Antibody swaps against a GNAT family N-acetyltransferase

The binder, an antibody Fv, covers a patch of strands and neighbouring loops and helices on a GNAT family N-acetyltransferase from Pseudomonadota. All structures and binding effects here are computed, not measured.

Target: MAAAAEQLTFARCDMGEVWHLLKAARTERVKTNPAETLDQLMARGEAFKVVLDGEIVGAYLLEVHGPEVWILLAGGKAPVDLAHYGLAMIESQAQEFDSIGFQTRRPGLIKKAKRAGFEVAAVVMRKRLR

Starting design: VH: EVQLVESGGGLVQPGGSLRLSCAASGFTISDYRMHWVRQAPGKGLEWVAGIAPRKGNTYYADSVKGRFTISADTSKNTAYLQMNSLRAEDTAVYYCARPLGIFDKALKYWGQGTLVTVSS VL: DIQMTQSPSSLSASVGDRVTITCRASQFVPTSFLAWYQQKPGKAPKLLIYGASFLDSGVPSRFSGSGSGTDFTLTISSLQPEDFATYYCQQYGDNRYTFGQGTKVEIK

Numbering runs sequentially along each chain. Binder residues are marked heavy-chain or light-chain, and the baseline is the best design so far.

1. Q: After light-chain G51Y, is the binder predicted to attach better? A: No, less well. Glycine only grazes target Thr9, while tyrosine rests against Phe10, Ala11 and Met89. However, heavy-chain Ile102 and Phe103 lose their backbone hydrogen bonds to target Glu46, suggesting that the added bulk shifts the binder.

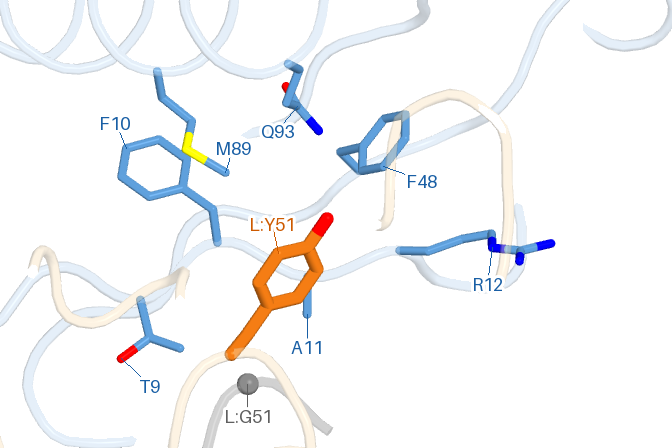
Light-chain G51Y near target Phe10, Ala11 and Met89, with the old side chain gray, the new one orange and target residues blue. Here and below, any dashes link polar atoms that lie close in one sampled model; the discussion ignores those that don't recur across predictions.

2. Q: Do heavy-chain G101W and F103M with light-chain F28Y and S32Q cost any predicted binding? A: Yes, a great deal. No reliable complex emerges. In the baseline, heavy-chain Phe103 in CDR-H3 sits among target Phe48, Leu62, Val64 and Val69. Losing its ring from that hydrophobic patch may hurt, but no swap is isolated.

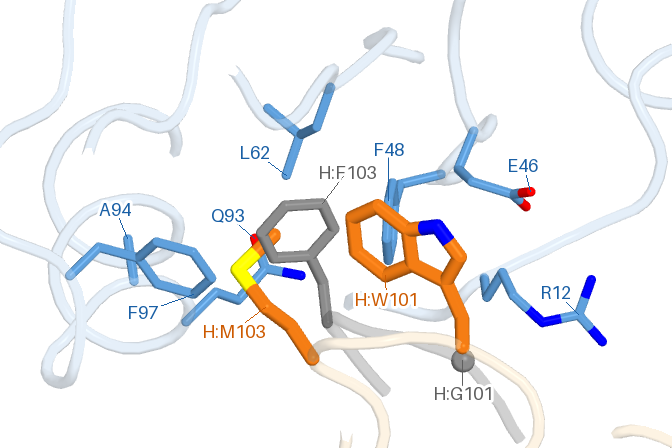
Heavy-chain F103M and G101W near target Arg12, Glu46, Phe48 and Leu62.

3. Q: With heavy-chain L100R and F103I plus light-chain S32Y and F54V, is the variant modelled as stronger or weaker? A: Much weaker, and its placement is uncertain. Two well-packed aromatic rings go, and arginine replaces a leucine lying against target Arg12, where like charges could repel. Any of these may contribute.

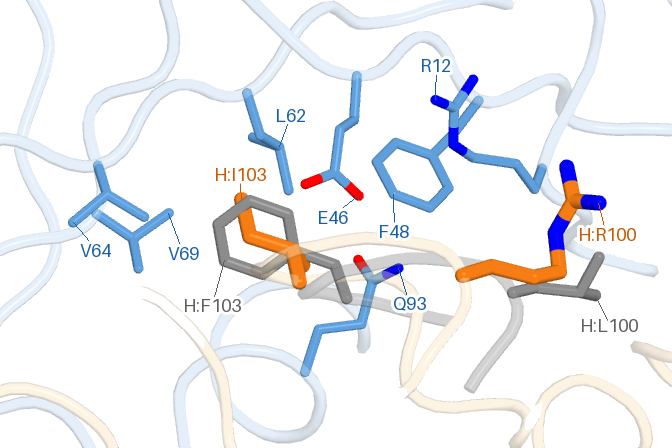
Heavy-chain F103I and L100R near target Arg12, Phe48 and Leu62.

4. Q: Are heavy-chain Y32R, R33N and D104G with light-chain F54S expected to improve attachment? A: No, it is far poorer, with no dependable binding geometry. The swaps remove the heavy-chain Arg33 salt bridge to target Glu96 and side chains that cover target Arg12, Phe48 and Val51. Their separate effects are unknown.

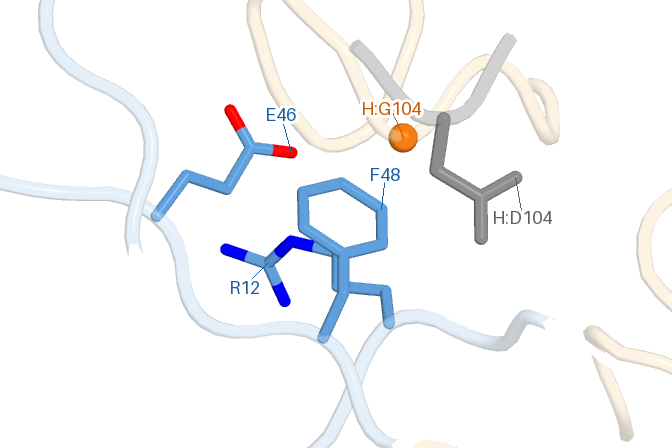
Heavy-chain D104G near target Arg12, Glu46 and Phe48.

5. Q: Does light-chain S32R carry a predicted cost? A: Yes, binding is lost. This CDR-L1 serine brushes target Thr9, Phe10 and Met89, and arginine presses against the latter two. The contacts do not explain the loss, though a charge may be unwelcome beside these nonpolar residues.

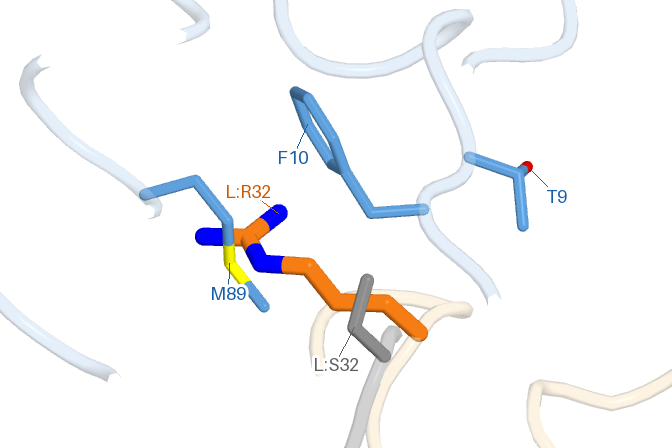
Light-chain S32R near target Thr9, Phe10 and Met89.

6. Q: Is the heavy-chain D104S variant computed to be stronger or weaker than the baseline? A: Much stronger, and it becomes the baseline. Serine still lies against target Arg12 and Phe48, but trades a hydrogen bond to the Arg12 backbone for one from its own backbone to Glu46. Light-chain Thr31 also gains a hydrogen bond to target Thr9. Removing a negative charge near Glu46 may help.

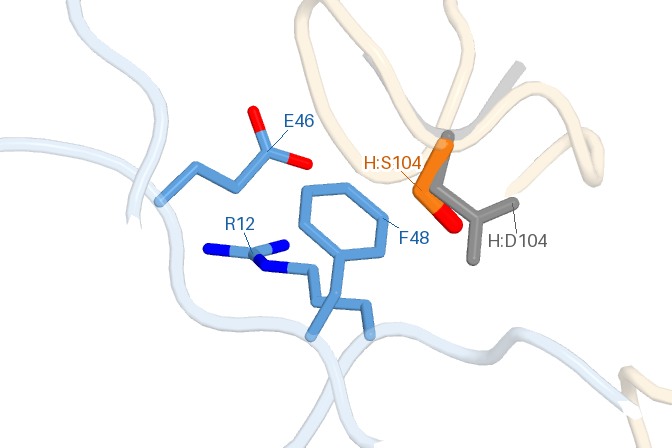
Heavy-chain D104S near target Arg12, Glu46 and Phe48.

7. Q: After heavy-chain P53L, N57S and S104D with light-chain G93R, is attachment predicted to improve? A: Yes, and all four carry forward. Heavy-chain Asp104 returns with its original contacts, Ser57 keeps asparagine's hydrogen bond to target Glu96, and Leu53 gives up proline's contact there. Light-chain Arg93 makes no lasting contact. Heavy-chain Lys55 trades its salt bridge to target Asp98 for packing against Glu96 and Phe97. Since serine at heavy-chain 104 helped on its own, the gain probably comes from among the other swaps.

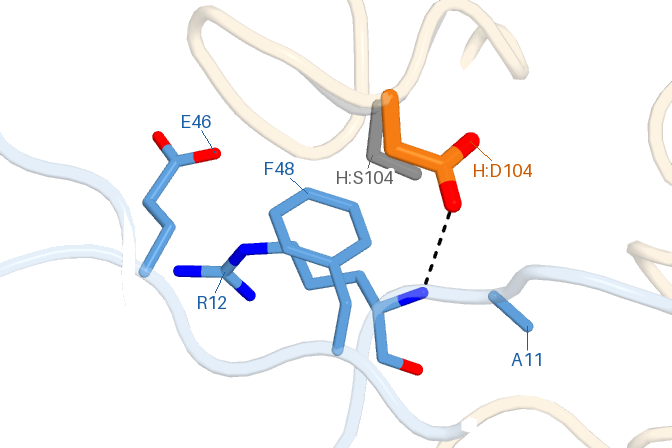
Heavy-chain S104D near target Arg12, Glu46 and Phe48.

8. Q: Does heavy-chain K105P cost anything in modelled binding? A: Yes, a large amount. Lysine now only skims target Gln95, so losing that contact explains little. Proline restricts the backbone and lacks an amide hydrogen, which may distort the adjoining CDR-H3 tip.

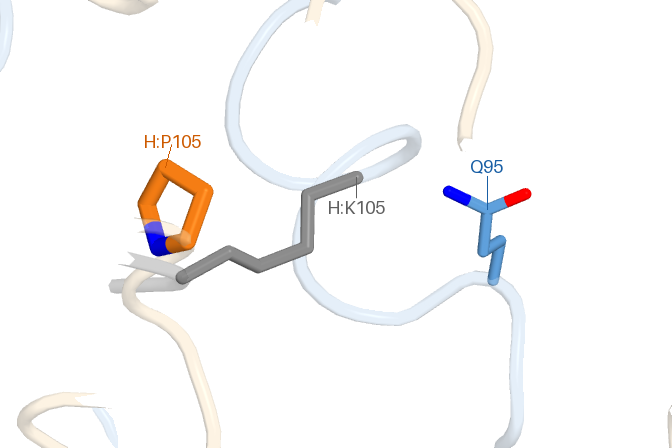
Heavy-chain K105P near target Gln95.

9. Q: Do heavy-chain K105H and A106T with light-chain T31S and Y92H give a stronger or weaker predicted binder? A: A stronger one, which becomes the baseline. Heavy-chain His105 grazes target Gln93, and light-chain Ser31 stays against Thr9 without threonine's hydrogen bond. The other two make no regular contact. Heavy-chain Asp31 now meets target Val64, and heavy-chain Leu100 regains a backbone hydrogen bond to Arg12. The benefit may be indirect and cannot be assigned to one swap.

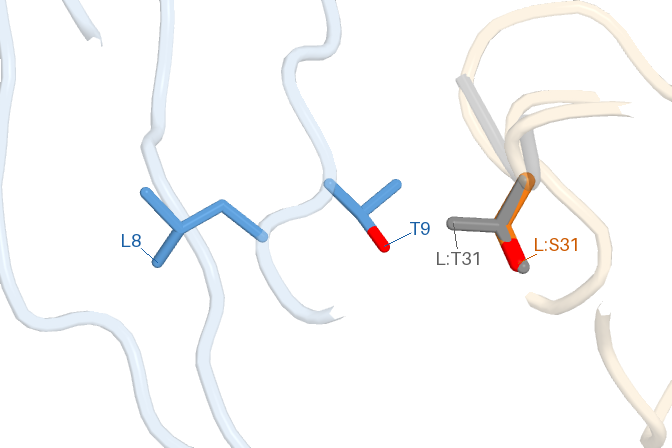
Light-chain T31S near target Leu8 and Thr9.

10. Q: Is the binder expected to attach better after heavy-chain I102F? A: No, less well. Phenylalanine keeps isoleucine's contacts with target Val64, Phe97 and Glu46. Elsewhere, heavy-chain Asp31 leaves target Val64, heavy-chain Arg54 stops packing against Glu96, and heavy-chain Leu100 loses its hydrogen bond to Arg12. The larger ring may displace its neighbours.

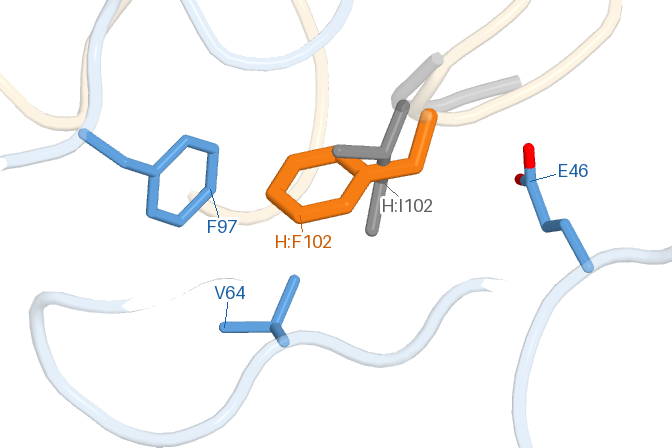
Heavy-chain I102F near target Glu46, Val64 and Phe97.

11. Q: Is there a predicted price for heavy-chain K55R with light-chain S32Y, Y50Q and F54K? A: Yes, a steep one. Heavy-chain Arg55 stays against target Glu96, and light-chain Tyr32 gains a hydrogen bond to Gln93. But light-chain Gln50 loses tyrosine's hold on target Ala11 and Arg12. Light-chain Lys54 abandons the ring's packing on Thr9, Ala11, Lys49 and Val51, pairing with Glu17 while approaching the like-charged Lys49. The new polar contacts seem poor compensation.

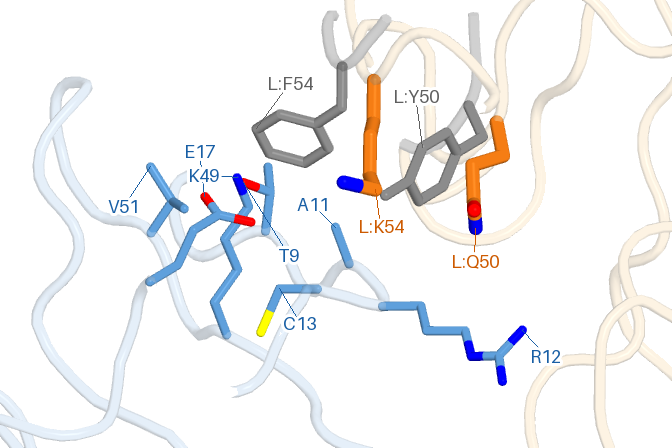
Light-chain F54K and Y50Q near target Ala11, Arg12, Glu17 and Lys49.

12. Q: With heavy-chain S57P, L100N and F103Y plus light-chain F28R, is modelled binding stronger or weaker? A: Weaker. Heavy-chain Pro57 loses the hydrogen bond to target Glu96, and heavy-chain Asn100 no longer packs against Arg12. Heavy-chain Tyr103 keeps most of the ring contacts and hydrogen-bonds to the target Val64 backbone, while light-chain Arg28 forms a salt bridge with Glu6. The losses appear to outweigh these gains.

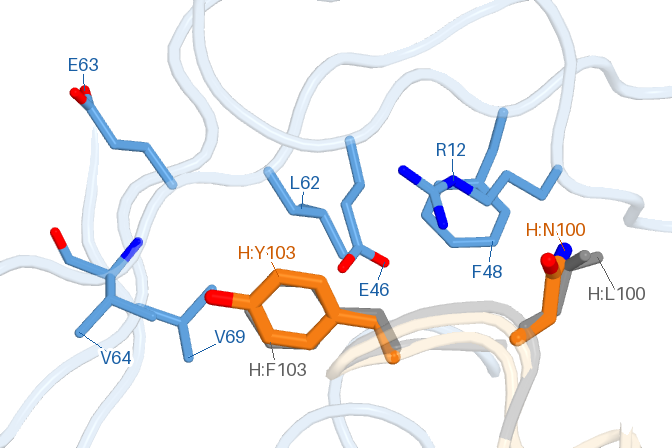
Heavy-chain F103Y and L100N near target Arg12, Phe48 and Val64.

13. Q: Do heavy-chain R33Y and R54L with light-chain F28K and G51M improve predicted attachment? A: No, it is much worse. Heavy-chain Tyr33 touches target Glu96 without arginine's salt bridge, and heavy-chain Leu54 loses the hydrogen bond to the Gly66 backbone. Light-chain Lys28 leaves target Glu6, while light-chain Met51 adds bulk against Phe10 and Ala11. Losing two arginines near an acidic loop is a plausible cause.

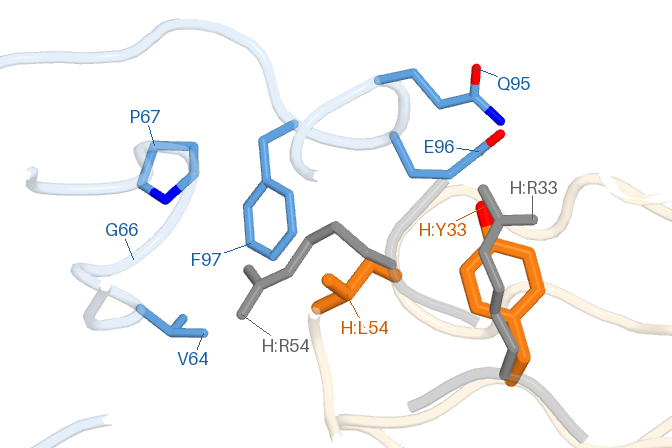
Heavy-chain R54L and R33Y near target Gly66, Glu96 and Phe97.

14. Q: Do heavy-chain K55R and F103Y with light-chain S32T and F54I cost any computed binding? A: Yes, a lot. Heavy-chain Arg55 adds a salt bridge to target Asp98, and light-chain Thr32 reaches Met89. However, heavy-chain Tyr103 loses its backbone hydrogen bonds and its packing against target Val64 and Phe97, and light-chain Ile54 hardly reaches the strand that phenylalanine covered. Both aromatic sites look weakened, though neither is tested alone.

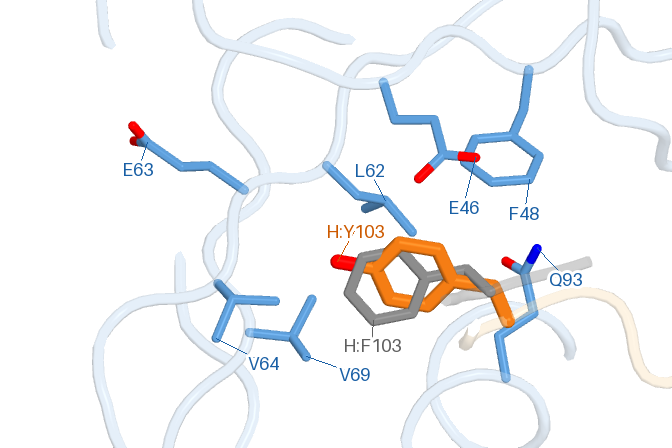
Heavy-chain F103Y near target Glu46, Phe48, Leu62 and Val64.

The best design is variant 9, predicted to bind far better than the start. It carries heavy-chain P53L, N57S, K105H and A106T, and light-chain T31S, Y92H and G93R.

Final design: VH: EVQLVESGGGLVQPGGSLRLSCAASGFTISDYRMHWVRQAPGKGLEWVAGIALRKGSTYYADSVKGRFTISADTSKNTAYLQMNSLRAEDTAVYYCARPLGIFDHTLKYWGQGTLVTVSS VL: DIQMTQSPSSLSASVGDRVTITCRASQFVPSSFLAWYQQKPGKAPKLLIYGASFLDSGVPSRFSGSGSGTDFTLTISSLQPEDFATYYCQQHRDNRYTFGQGTKVEIK

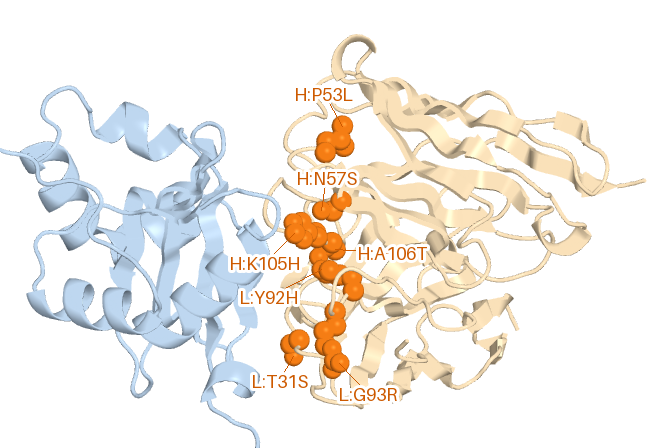
The final complex, with the target pale blue, the binder pale orange and side chains that differ from the start as orange spheres.

The predictions favor phenylalanine at heavy-chain 103, in the patch around target Phe48 and Leu62, and at light-chain 54, over Thr9, Ala11 and Val51. Every variant replacing either fares worse, though always with other swaps present. They also favor heavy-chain Leu100 and Ile102, with CDR-H3 backbone bonds to target Arg12 and Glu46, and light-chain Tyr50 against Ala11. Around target Glu96, the favored partners are heavy-chain Arg33 and Arg54 and a hydrogen-bond donor at heavy-chain 57. Heavy-chain 104 accepts aspartate, although serine does much better in the only direct comparison.

The swaps to avoid on their own evidence are proline at heavy-chain 105, phenylalanine at heavy-chain 102, tyrosine at light-chain 51 and arginine at light-chain 32. On this surface, added contact does not by itself improve predicted binding.